The target is MPT63, an immunogenic protein from Mycobacterium. The site combines a helical stretch with neighboring strands and loops, and the binder is an 80-residue, three-helix miniprotein. All structures and binding effects here are computed, and none has been measured.

Target sequence: MKFTSTTVKTGIGAAALAAAGVFGAGVASAAPPTVQSLGTSEALFDGPMVTNYTVSNLQPSNAVIPGYTPQGKLYQADVTVRSDGGTVTPLISDFNARAADGTTYRVLDTVPAPNGVPPAPLNQGQQANGEIYFDVTGPPPNGVVYNDGVEDVLIWTTPSNVTHP

Starting binder: GPMYNREYAEELIARSEEMIARVDDPEDRAVFRHALAVAQGVLPYFDERGEFPPSAAEPRKALIRAARRFGRAYYEVLTQ

A model of the two together, with the target as the first chain:
Amino acid sequence: MKFTSTTVKTGIGAAALAAAGVFGAGVASAAPPTVQSLGTSEALFDGPMVTNYTVSNLQPSNAVIPGYTPQGKLYQADVTVRSDGGTVTPLISDFNARAADGTTYRVLDTVPAPNGVPPAPLNQGQQANGEIYFDVTGPPPNGVVYNDGVEDVLIWTTPSNVTHP
Amino acid sequence: GPMYNREYAEELIARSEEMIARVDDPEDRAVFRHALAVAQGVLPYFDERGEFPPSAAEPRKALIRAARRFGRAYYEVLTQ
């Protein structure tokens, strides 16, 4: 049996090249996150969609979340979301509260949040408002971060932490 | 953020092709070509529901990175 079949090598090589091409081509210098004061608006550019977020009033919360007992202190923040481009669905799962030492608290996105952000799609120019909540089991947060699963993209923090050129 | 699923990748493909045909600036074209290549390259990784399985974390991250860069360039072109 002659194994001069380049077909086997070609098939393996083609699959490996396709995978390397996708991920190798995708590795580029990351842009730094946008950092602004709590209460200011920040734009998320996300494919053909542009979502504008304003996060404010990060504070301890007295809210009662049915069926949920906080492990630490409950915190809340106000979110305003507007579409500046395309139709966007206001999903909160990428928000985190962050303490000065870098400790991060994921948003409570699987609980019946009081006055939560409505999940209905927003056409361009439409907006929605709501509360987001965090279970703070460590140092008190001083900011909120949007992290897309790859990197920090948007940060709302105290004015003393905002970098000016 | 959006759901990074097959429909998202297909929309990014279509918008990238549109922008490549429309835009002359070589730096913008490079961003749009990169997004096209990544969005096409991730299509085989979606499951039968059109979602990334947990084992496809790296293709998912590549799509997100490309979409972010695309979005900055796309918005600048459309608002000028």

The site offers hydrophobic side chains (F23, F45, V150), acidic ones (D46, D148) and a turn at G47 and P48. All mutations below are in the binder, and each candidate is built from and compared with the running best, initially the starting design.

What does A67S/R69A/L78R, all in helix 3, do?

Result: Predicted affinity holds about level. Serine keeps the backbone hydrogen bond from position 67 to target G47 and also touches target D46. Position 69 loses a faint contact and 78 gains faint ones, while binder Y8 loses its hydrogen bond to the D46 side chain. The starting design stays.

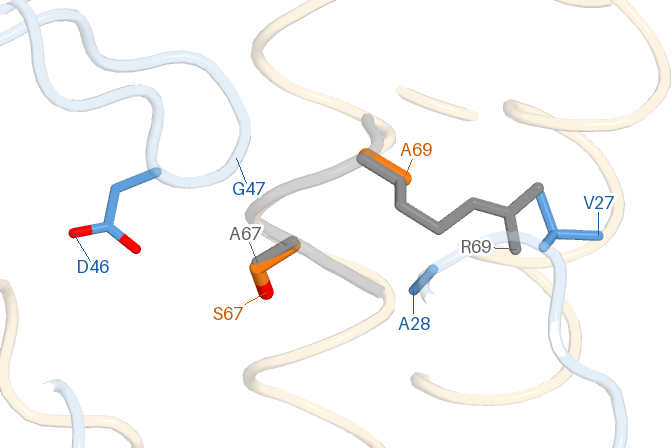
A67S and R69A near target V27, A28, D46 and G47, with old side chains gray, new ones orange and target residues blue. The close-ups each come from a single predicted structure, whose polar contacts are dashed; the text follows the consensus of the predictions, so the two can differ.

How does R60E/A67G, also in helix 3, fare?

Result: It is expected to hurt. Glycine preserves the backbone bond to target G47, but the binder shifts and its Y8 loses its hydrogen bonds to target D46. Position 60 no longer grazes target D148; putting an acid near that aspartate may be unfavorable.

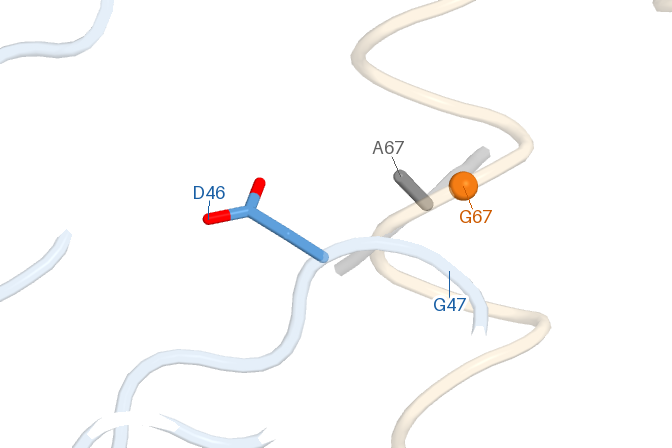
A67G beside target D46 and G47.

What about E11Y/L12F in helix 1, with K61R in helix 3?

Result: Predicted affinity falls. The new Y11 rests on target P48 and M49, F12 on target G47, and R61 keeps the contact with target V150. Binder Y8 loses a hydrogen bond to target D46, but so it did in the neutral first candidate, leaving the decline unexplained.

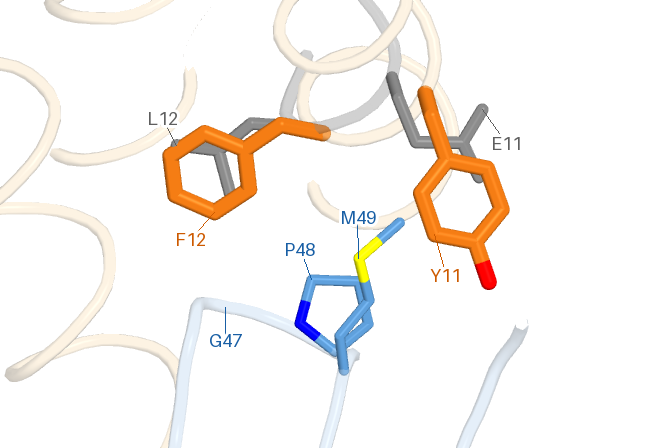
E11Y and L12F near target G47, P48 and M49.

How does helix 3 respond to R65H/F70I/R72K?

Result: Predicted affinity falls sharply, and the binder has no reliable placement. Previously, R65 lay against target V150, F70 against G47 and P48, and R72 against F45. Shorter side chains may fail to reach these surfaces, though their separate effects are unknown.

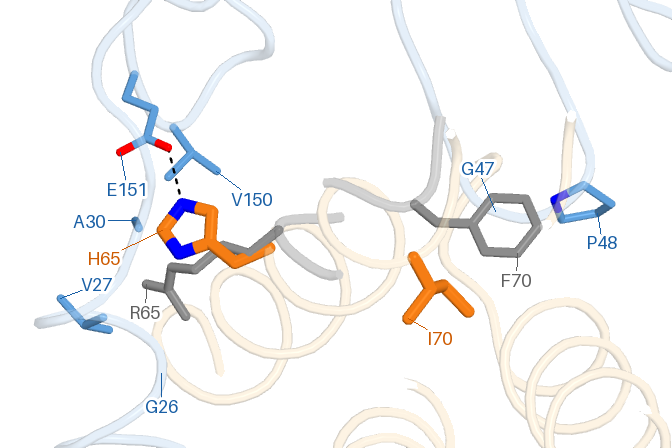
R65H and F70I near target V27, G47, P48 and V150.

What happens with Y4I in the N-terminal loop and R68H/Y74E in helix 3?

Result: This is expected to hurt badly; no dependable complex emerges. Y4 had hydrogen-bonded to target D46, R68 had formed salt bridges with target D46 and D148, and Y74 had covered target P48. Isoleucine cannot supply that hydrogen bond, histidine is shorter and mostly uncharged, and glutamate offers no ring, so any could contribute.

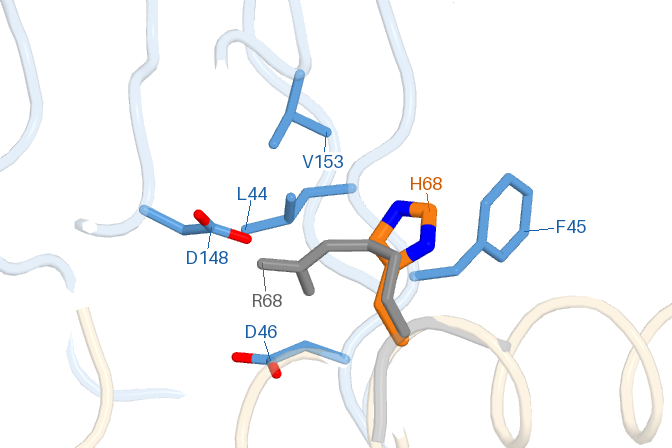
R68H laid onto the earlier pose, near target F45, D46 and D148.

And M3V/Y4H, both in the N-terminal loop?

Result: Predicted affinity rises. Valine brushes target L91 as methionine did, and histidine keeps the hydrogen bond to target D46 with less packing. The binder shifts, and its R68 gives up the salt bridge to D46. Smaller side chains may let the loop settle better, although the contacts show no clear cause. This becomes the running best.

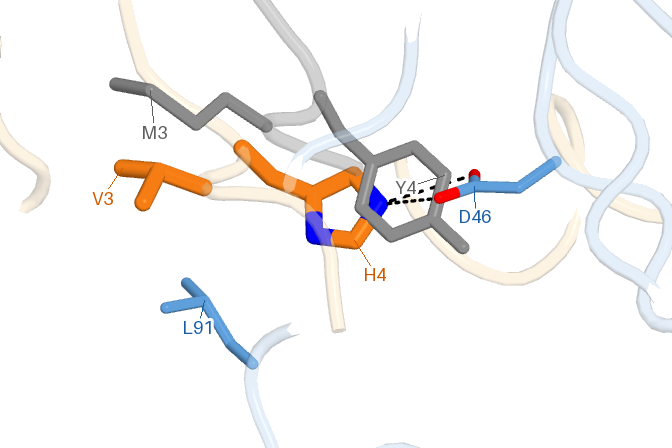
M3V and Y4H near target L91 and D46.

What follows from R29Y in helix 2 with G71K/Y74M in helix 3?

Result: Predicted affinity drops steeply, with no trustworthy binding position. R29 had no stable target contact, but G71 sat close to target F45, D46 and G47, where a long lysine may not fit. Methionine also removes the ring that met target P48.

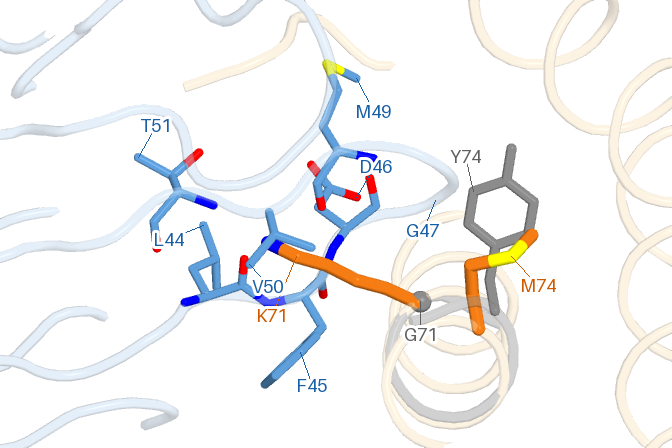
G71K and Y74M laid onto the earlier pose, near target F45, D46, G47 and V50.

How does R69I/F70Y in helix 3 compare?

Result: It is expected to hurt greatly. In the running best, R69 hydrogen-bonds to target S29; isoleucine loses that contact. Y70 still meets target G47, but the binder moves. The lost bond or the added hydroxyl could be responsible.

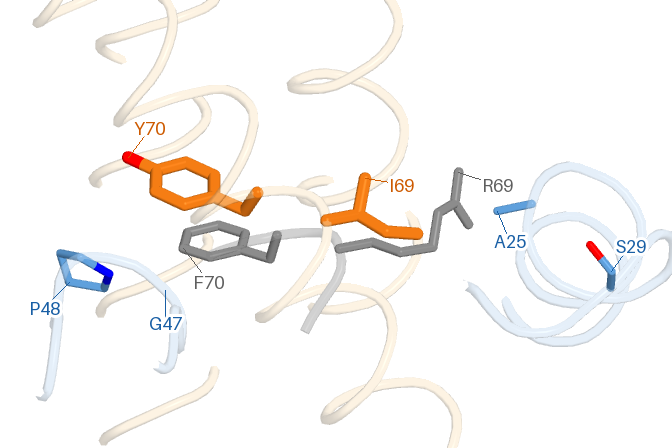
R69I and F70Y near target S29, G47 and P48.

What does R15Y in helix 1 do alongside A67G/R72K in helix 3?

Result: The combination is expected to help. Each position keeps its target partner: Y15 on P48, G67 bonded to the backbone of G47, and K72 on F45. Binder Y8 loses a bond to the backbone of target D46. Aromatic rings pair well with proline, and glycine may allow a closer approach, but neither effect is isolated. A67G and R72K each appeared in a poorer candidate earlier, so context matters. All three carry forward in the new running best.

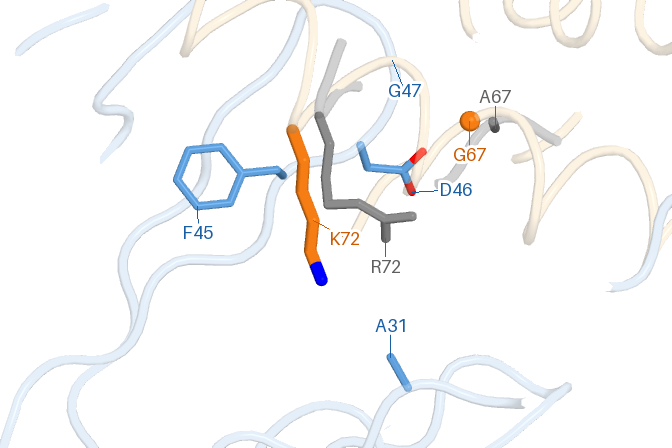
A67G and R72K near target F45, D46 and G47.

What about Y8F in helix 1 with R69A in helix 3?

Result: Predicted affinity barely changes. Phenylalanine loses the hydrogen bonds to target D46 and G47 but still lies against both and M49, suggesting that the ring matters more than its hydroxyl. R69 only skims target G26 in this running best, and alanine drops that contact. Neither mutation is kept.

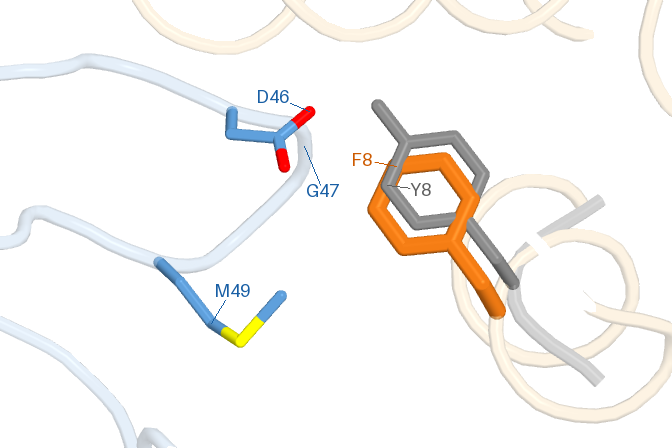
Y8F against target D46, G47 and M49.

How does I64L/G67A/F70Y in helix 3 turn out?

Result: Predicted affinity falls a long way. Leucine keeps target V150 but loses D148, alanine retains the backbone bond to target G47, and tyrosine adds contact with target P48. The binder shifts, breaking its G1 backbone bond to target L91 and its P2 contacts with target D46 and M49. Both F70Y candidates fare poorly, which casts suspicion on the hydroxyl without proving it at fault.

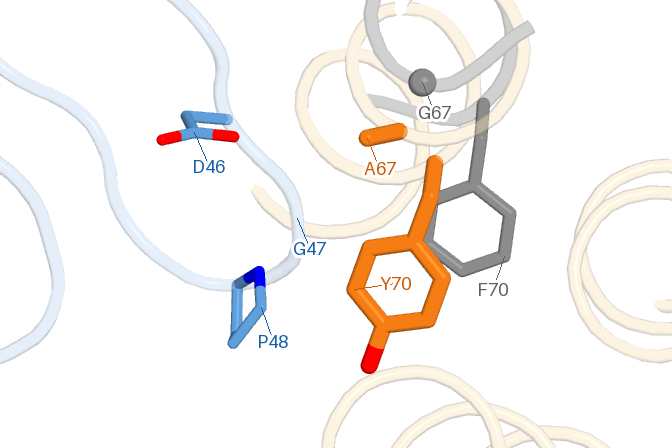
G67A and F70Y near target D46, G47 and P48.

What if Y8F is joined by A37T in helix 2 and R60L in helix 3?

Result: A large loss of affinity is predicted, and the binder cannot be placed with confidence. Since Y8F was tolerated before, the other mutations are likelier causes. A37 and R60 only grazed target V22 and D148, respectively; branched threonine may crowd the former, or leucine may remove a useful charge near the latter.

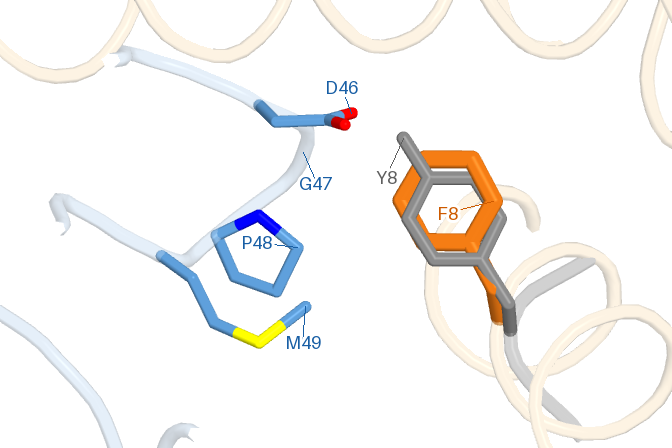
Y8F laid onto the earlier pose, near target D46, G47, P48 and M49.

And Y8F with E27D in helix 2?

Result: Predicted affinity is essentially unchanged. Neither acid at position 27 makes lasting target contact. F8 again lies on target D46, G47 and M49 without the hydrogen bonds, strengthening the inference that the hydroxyl is dispensable. The running best stays.

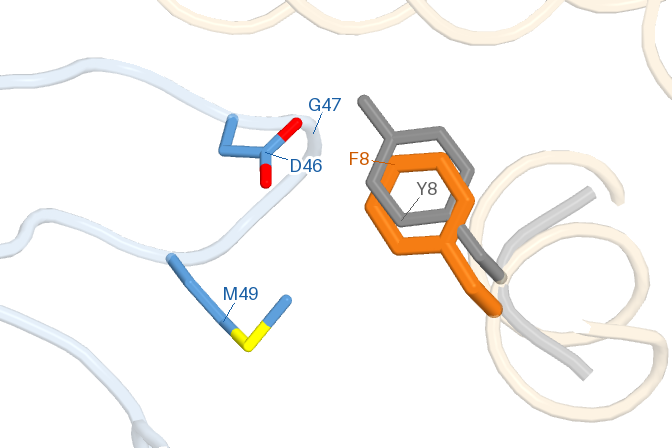
Y8F beside target D46, G47 and M49.

What does V3M/H4Y/G67A do, restoring starting residues in the N-terminal loop and helix 3?

Result: The reversal is expected to hurt. Y4 bonds to target D46 and A67 to G47 as their predecessors did, but M3 loses touch with target L91. As the binder shifts, its G1 loses the bond to L91, and its V38 and R68 leave target V22 and V153. Both G67A candidates lose that G1 bond, hinting that the extra methyl alters the seating.

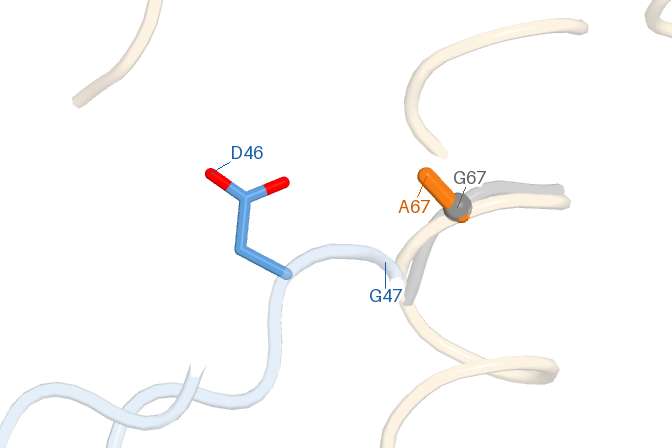
G67A beside target D46 and G47.

How does P59K/R65K/K72R in helix 3 fare?

Result: Predicted affinity stays about the same. K59 leaves target F23, K65 keeps target V150 but not V27, and R72 only grazes target F45. Helix 2 also loses contact with target V22 and F23 as the binder shifts. These losses cost surprisingly little, so the helical patch may be forgiving. The mutations are not kept.

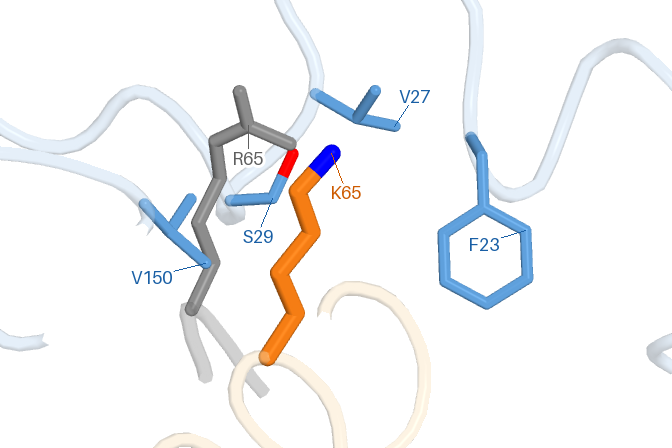
R65K near target F23, V27 and V150.

What comes of G1S at the N-terminus, G41H in helix 2 and Y74Q in helix 3?

Result: Predicted affinity falls heavily, and no credible pose remains. G1 had bonded through its backbone to target Y53 and L91, G41 had sat near target A15, A19 and F23, and Y74 had covered target P48. Side chains may crowd the former glycine sites, while glutamine lacks the ring.

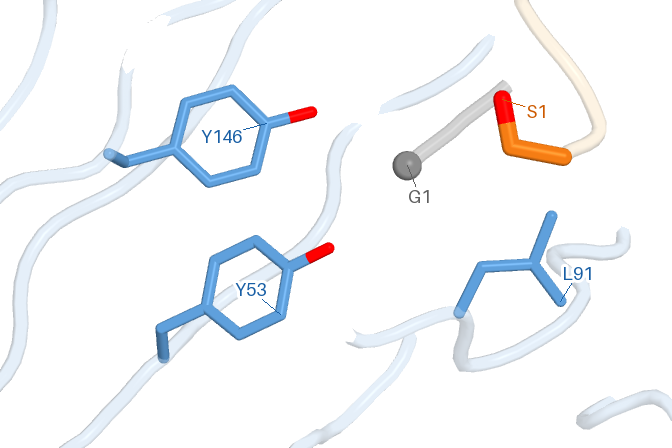
G1S laid onto the earlier pose, near target Y53, L91 and Y146.

The best design overall carries M3V/Y4H/R15Y/A67G/R72K. It has higher predicted affinity than the start and a confidently modelled interface.

Final binder: GPVHNREYAEELIAYSEEMIARVDDPEDRAVFRHALAVAQGVLPYFDERGEFPPSAAEPRKALIRAGRRFGKAYYEVLTQ

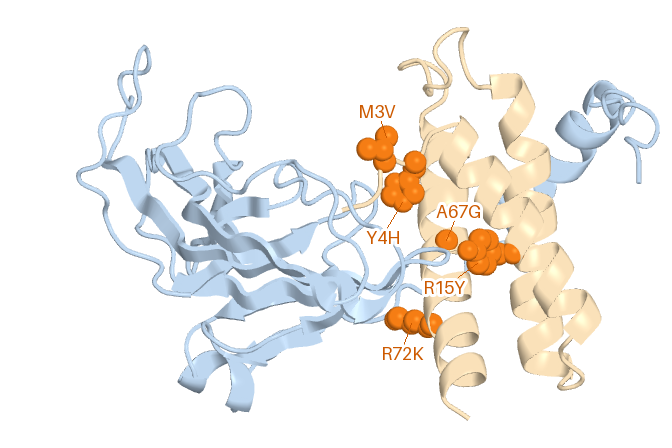
The final complex, with the target pale blue, the binder pale orange and side chains that differ from the start as orange spheres.

The predictions favor aromatic rings around the target's F45 to V50 segment: tyrosine or phenylalanine at binder position 8, phenylalanine at 70, and tyrosines at 15, 74 and 75. Binder G67 bonds to the backbone of target G47, while a compact N-terminal loop places G1 against target L91 and H4 against D46. Binder R68 supplies a positive charge for target D148, I64 and the long side chains at 61 and 65 cover target V150, and K72 rests on target F45. Helix 2 covers target V22 and F23, though those contacts appear less critical.

The predictions argue against replacing Y74, R68 or R60, changing F70 to tyrosine or isoleucine, or enlarging the binder's glycines at 1, 41 and 71. Each warning comes from combined mutations, so it marks a risk and does not establish a single cause.